# Substitutions in a minibinder against coronafacic acid dehydratase

The target is coronafacic acid dehydratase from Streptomyces, possibly a single domain of it, and the binder is a 78-residue miniprotein.

Target sequence: MADTEPRQMGFTEIKEWVRHRYPVNYLDRITDWTPGESLTALFNVSGSLPCLVGHFPERAILPSSSTMMAFAQCGIVLYQLSTRKLRDDEITLMGNSTISSRRILVPGDQITLHISCDRLRDNYLRFTGTAYVDGEVASRVRTSLIRKKVADLGPQLW

Starting binder: NSRRELQELIDDNEDAIEELPDELQRRLGAMMVNLWIEAIRPLDDGAYLLEGTVEANGKTRTVRAIIKDGRLVSAEID

The predicted pose of the binder on its target:
Amino acid sequence: MADTEPRQMGFTEIKEWVRHRYPVNYLDRITDWTPGESLTALFNVSGSLPCLVGHFPERAILPSSSTMMAFAQCGIVLYQLSTRKLRDDEITLMGNSTISSRRILVPGDQITLHISCDRLRDNYLRFTGTAYVDGEVASRVRTSLIRKKVADLGPQLW
Amino acid sequence: NSRRELQELIDDNEDAIEELPDELQRRLGAMMVNLWIEAIRPLDDGAYLLEGTVEANGKTRTVRAIIKDGRLVSAEID
Repeated sequence: MADTEPRQMGFTEIKEWVRHRYPVNYLDRITDWTPGESLTALFNVSGSLPCLVGHFPERAILPSSSTMMAFAQCGIVLYQLSTRKLRDDEITLMGNSTISSRRILVPGDQITLHISCDRLRDNYLRFTGTAYVDGEVASRVRTSLIRKKVADLGPQLW
Repeated sequence: NSRRELQELIDDNEDAIEELPDELQRRLGAMMVNLWIEAIRPLDDGAYLLEGTVEANGKTRTVRAIIKDGRLVSAEID
């Protein structure tokens, strides 16, 4: 059997795993994963990201909320790889979260996002994430995702 | 000391530094804690002073934390 190159998941394939779309789909590539354990992805910070229009007009700095969303998308993929794909009537909700940042993230940065599973249950993933730029830690996150049926979200008030 | 040496000492205390967001979340009773670490510097007694900003419950506050012997010793929120 010939040696297999490490499998990667490209941008188009990621759309099969994550429902987020422009302007909030942040993952460009998934470069490694081990179900139940970990996942690594790439997020390239483009100067054309819509969140940078207002954050800030004179100095484009990626908001921490965008970094958190990118980690959530990593978690959504790892959760499904570790259990099963979400059904059409299911979503994930983010639980209590912390993020700590050690440097700013700016256009031109390539962020390597690594997440590791802290706890996995049938409907639940808790994980720790680390964002790297040029091999240095830029931020860390701790958060969780819970799978729910849309019907169980209570009254529609939108 | 060199920047590399300081970074290595910070890496050696990573667990203690990562305890801080959880401690802040507990103390502030917040669903989301956004901590910005602005500076980490050594103190004369082998401890480290971490200075940062925390955003939680719609408010932004200053944080000063002491890390010693790989443990979070104290955190002050202004």

The target's site centers on the strand from S97 to S101 and its flanking loops. Around it lie helical S64 and M68 and the strand residues E136, V137, R140 and R142.

All structures here are computer models, and all binding effects are predicted from them rather than measured. Each design is made from, and compared with, the best so far, called the incumbent. The first incumbent is the starting binder, which has no reliable placement on the target.

## D22→E/V33→A/L35→P

This design lengthens an acid in the binder's first helix and puts alanine and proline in its first strand. None of the original residues has an assignable contact. Predicted binding is weaker, and the placement stays uncertain. Proline lacks the backbone NH used in strand pairing, which may contribute.

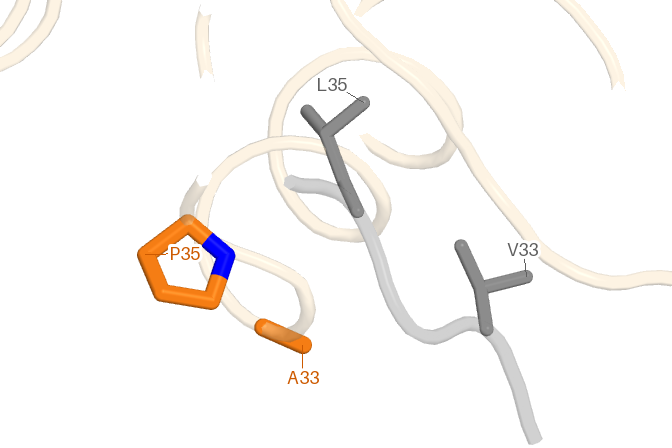
V33→A/L35→P, with old side chains gray and new ones orange; target residues, blue in the close-ups, are too distant to be drawn here. In every panel, a dashed line is a polar contact in that particular model; the description keeps to bonds found in a majority of the models.

## E14→S/E18→Q/I37→M

Two glutamates in the binder's helix lose their charge, and strand residue I37 becomes methionine. Their original partners are unknown. The design scores below the incumbent and yields no dependable contacts to explain why.

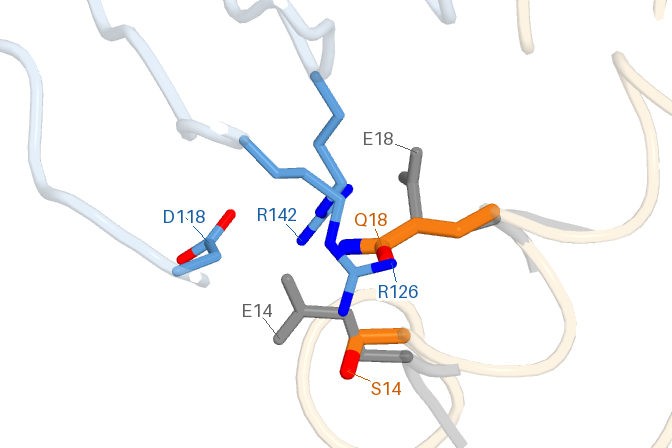
E18→Q and E14→S, with target D118, R126 and R142.

## Q25→Y/M32→K/W36→Y

Tyrosines replace helical Q25 and strand residue W36, while M32 becomes lysine, all at binder positions without defined contacts. This version is predicted to bind more weakly. Its position on the target is unresolved, as is the cause.

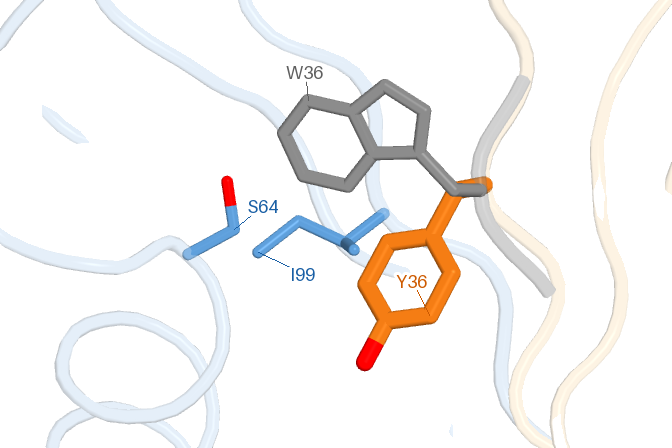
W36→Y, with target S64 and I99.

## E18→W/M32→N/W36→E

The helix gains a bulky aromatic, and two hydrophobic strand residues turn polar. What the old side chains touch is uncertain. The combination is computed to be unfavorable, again without a settled pose. Losing nonpolar surface from the strand could play a part.

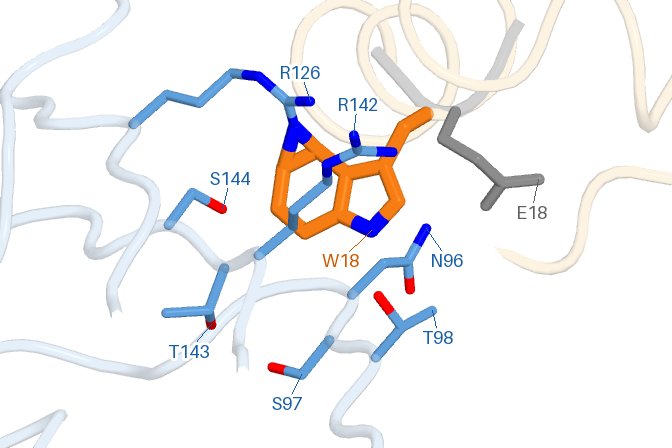
E18→W, with target N96, S97, T98, R126 and R142 among the residues drawn.

## I17→W/E18→Y/V33→W

Aromatic rings replace I17 and E18 in the helix and V33 in the strand, none of which has an established target partner. These substitutions are expected to reduce affinity. Large rings offer more surface to bury, but here no convincing interface forms.

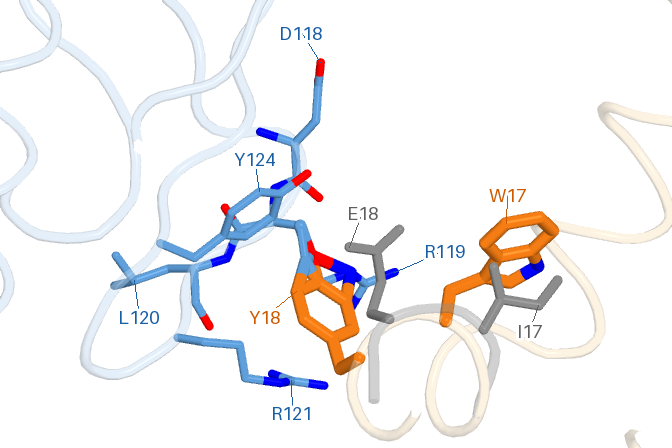
E18→Y and I17→W, with target D118, R119, L120, R121 and Y124.

## E18→S/N34→A/L35→H

Binder E18 and N34 shrink, and L35 in the strand becomes histidine. With no starting contacts to go on, only the chemistry is a guide. The incumbent scores above this design, whose docking is too uncertain to supply a reason.

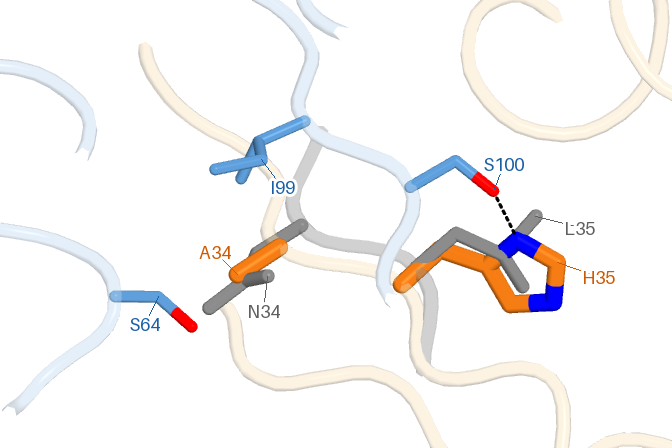
L35→H and N34→A, with target S64, I99 and S100.

## D22→Q/Q25→R/W36→G

The helix becomes more positive and the strand loses its tryptophan, at positions whose contacts are undetermined. Weaker binding is predicted, with no trustworthy pose. Glycine often destabilizes strands, though its effect cannot be separated from the change in charge.

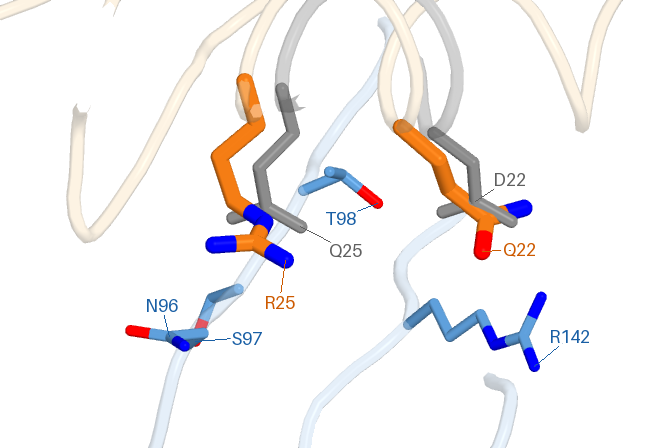
Q25→R and D22→Q, with target N96, S97, T98 and R142.

## V33→A/N34→F/I37→V

All three substitutions fall in the binder's first strand, which has no defined partner: two side chains are trimmed and one becomes aromatic. The set is computed to be unfavorable. No reliable interface emerges to account for this.

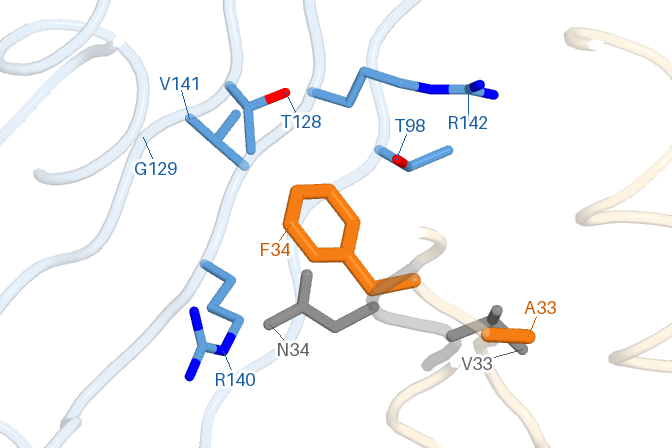
N34→F and V33→A, with target T98, T128, G129, R140, V141 and R142.

## E18→K/V33→I/I37→L

A charge reversal in the helix accompanies two conservative strand substitutions, again without known starting contacts. The design is predicted to bind more weakly and remains unplaced. Lysine may suit an arginine-bearing site poorly, but that is inferred from charge alone.

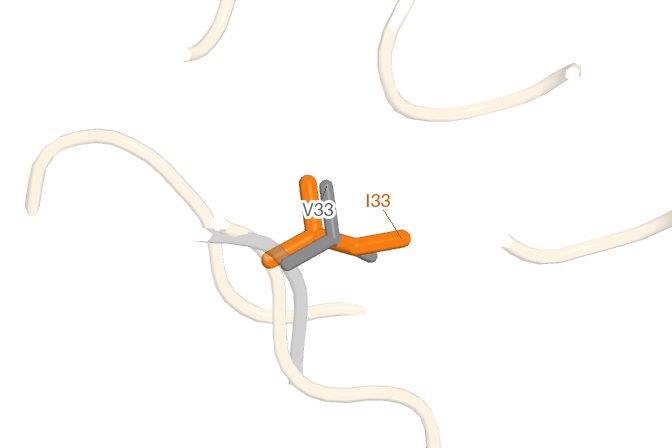
V33→I, with no target residue near enough to draw.

## E14→D/E18→M/Q25→E

Within the helix, one acid shortens, another becomes methionine, and a new one appears at position 25. No partners can be named for the old residues. The result scores below the incumbent, and its doubtful pose leaves the reason open.

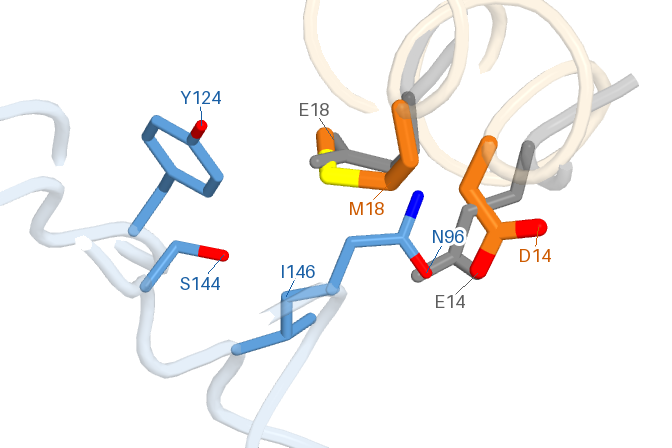
E18→M and E14→D, with target N96, Y124, S144 and I146.

## E14→D/E18→P/M32→Q

Aspartate and proline enter the helix, and glutamine replaces strand residue M32, all where contacts are undefined. Affinity is expected to fall. The binder still finds no clear placement, and proline may distort its helix.

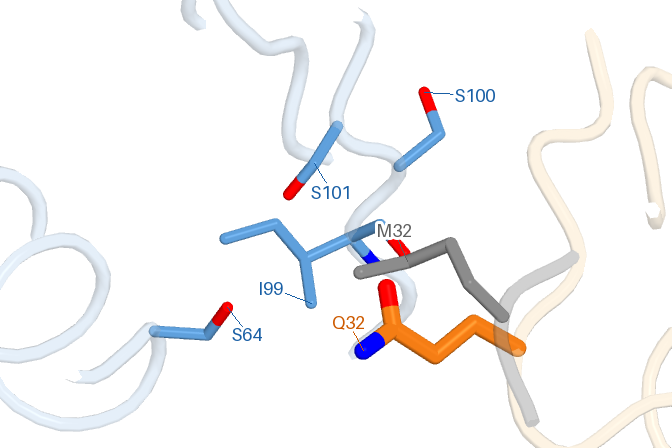
M32→Q, with target S64, I99, S100 and S101.

## E18→D/M31→S/N34→H

Helical E18 shortens, loop residue M31 becomes serine, and strand residue N34 becomes histidine. None of the three has an assignable contact beforehand. The design is predicted to bind more tightly and becomes the incumbent, carrying all three substitutions forward.

There is now a credible pose. Binder D18 forms a salt bridge with target R140 and a backbone hydrogen bond to R142. Binder S31 pairs backbone to backbone with target S97, while H34 hydrogen-bonds to target S64 and S101 and rests against I99 and S101.

Aspartate keeps the negative charge that every other substitution at position 18 removes, and its shorter reach may fit better than glutamate's. Histidine offers both a flat packing surface and polar nitrogens, plausibly suiting a patch of serines and isoleucine. No single substitution can be given the credit.

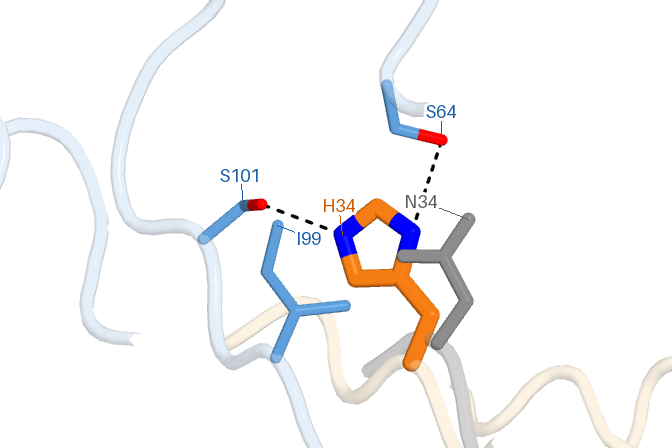
N34→H, with target S64, I99 and S101.

## I10→A/P21→A/D78→S

Alanines replace two binder helix residues: I10, which lies against target R102, and P21, which lies against target T98. D78, in the fourth strand and without a lasting target contact, becomes serine. Predicted binding is much stronger, and the incumbent takes on all three substitutions.

Each alanine keeps its predecessor's partner, and S78 makes no steady contact either. The differences appear elsewhere: binder D11 gains a salt bridge with target R102, E14 now packs against target R140, and D18 trades its backbone hydrogen bond to target R142 for packing. Alanine favors helices, so replacing proline and trimming isoleucine may let the helix seat its acids better against the arginines. The individual contributions are not isolated.

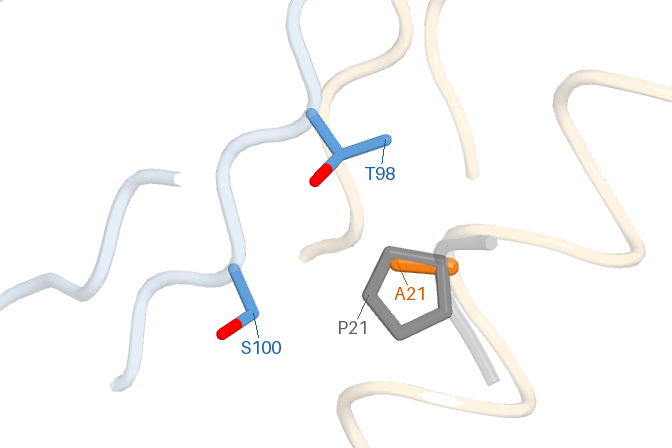
P21→A, with target T98 and S100.

## L6→F/D12→E/E14→I

In the binder's helix, L6 and D12, which have no persistent target contacts, become phenylalanine and glutamate. Isoleucine replaces E14, which lies along target R140 and forms a salt bridge with it. The design scores far below the incumbent.

The binder can no longer be placed with confidence. Isoleucine cannot pair with arginine's charge, so the lost salt bridge is a likely cause, although the other substitutions could also disturb the helix.

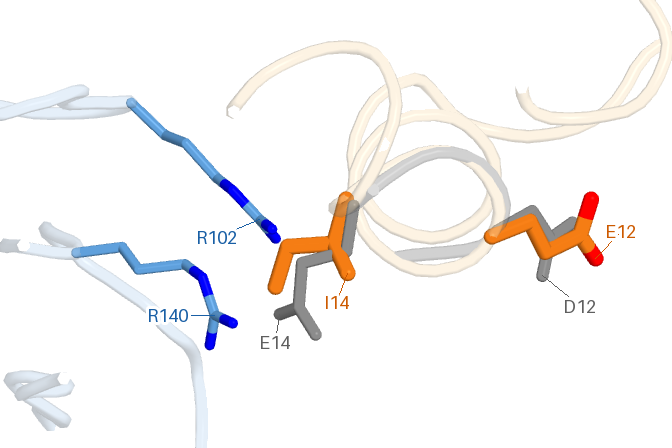
E14→I and D12→E, overlaid on the incumbent's pose with target R102 and R140.

## D18→Y/D22→W/I37→V

Aromatics replace two helix aspartates, and strand residue I37 becomes valine. In the incumbent, D18 forms a salt bridge with target R140 and leans on R142, D22 pairs with the charge of R142, and the I37 backbone bonds to that of target S101. The substitutions are expected to reduce affinity greatly.

Y18 still contacts target R142, but W22 only grazes T98, and both salt bridges are gone. V37 retains the backbone bond, and binder H34 gains a hydrogen bond to target S64. Aromatic bulk appears to be a poor replacement for charge pairing here.

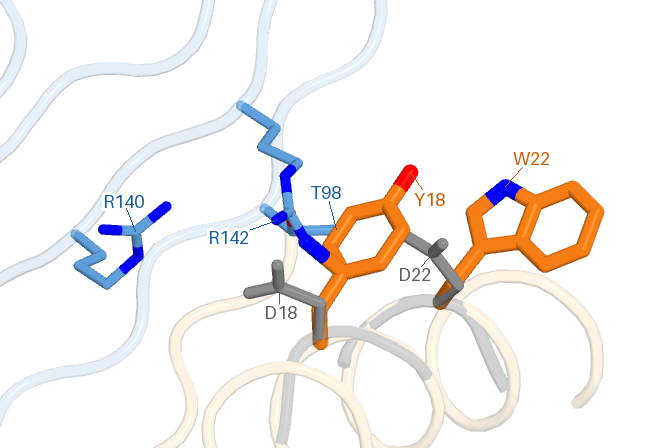
D18→Y and D22→W, with target T98, R140 and R142.

## A10→K/V33→I/L35→M

Lysine replaces helical A10, which touches target R102, while isoleucine and methionine enter the strand. There, binder V33 bonds through its backbone to target S97 and I99 and sits against T98; L35 does likewise with I99 and S101 and sits against S100. The combination is computed to be strongly unfavorable.

No dependable pose remains. Lysine may be repelled by target R102, and the altered strand side chains may upset the close fit needed for backbone pairing. Neither explanation is tested alone.

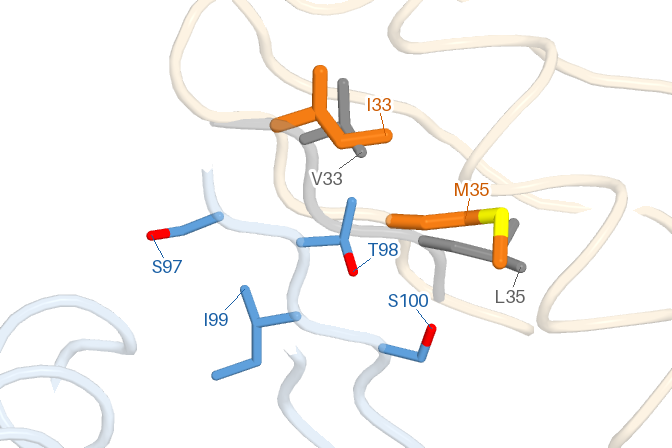
V33→I and L35→M, with target S97, T98, I99 and S100.

## The resulting binder and what the target favors

The best design carries I10→A/E18→D/P21→A/M31→S/N34→H/D78→S. It has a confidently modelled interface and is predicted to bind far more tightly than the starting binder.

Final sequence: NSRRELQELADDNEDAIDELADELQRRLGASMVHLWIEAIRPLDDGAYLLEGTVEANGKTRTVRAIIKDGRLVSAEIS

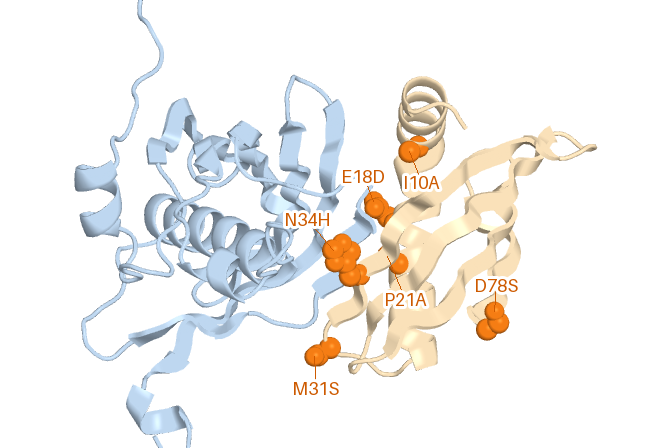
The whole complex, with the target pale blue, the binder pale orange and the substituted side chains as orange spheres.

The predictions favor a binder that pairs its backbone with the target's S97–S101 strand, here through S31, V33, L35 and I37. Mostly nonpolar side chains support the pairing: binder M32 meets target M68, S97 and I99, V33 meets T98, L35 meets S100, and W36 meets S101 and I104. At binder position 34, histidine both packs and hydrogen-bonds to target S101.

They also favor an acidic helix face opposite the target's arginines, with binder D11 against R102, E14 and D18 against R140, and D22 against R142. Small, helix-forming residues appear to suit positions 10 and 21. Toward the helix ends, binder R3 pairs with target E136 despite lying near the like charge of R103, Q7 hydrogen-bonds to target R102 and the V137 backbone, and Q25 bonds to the target S97 backbone.

The predictions argue against swapping the interface acids for hydrophobic residues, placing a positive charge at position 10, or putting proline or glycine in the pairing strand, where even conservative changes deserve caution. Because every design changes several residues together, these preferences at single positions remain inferences.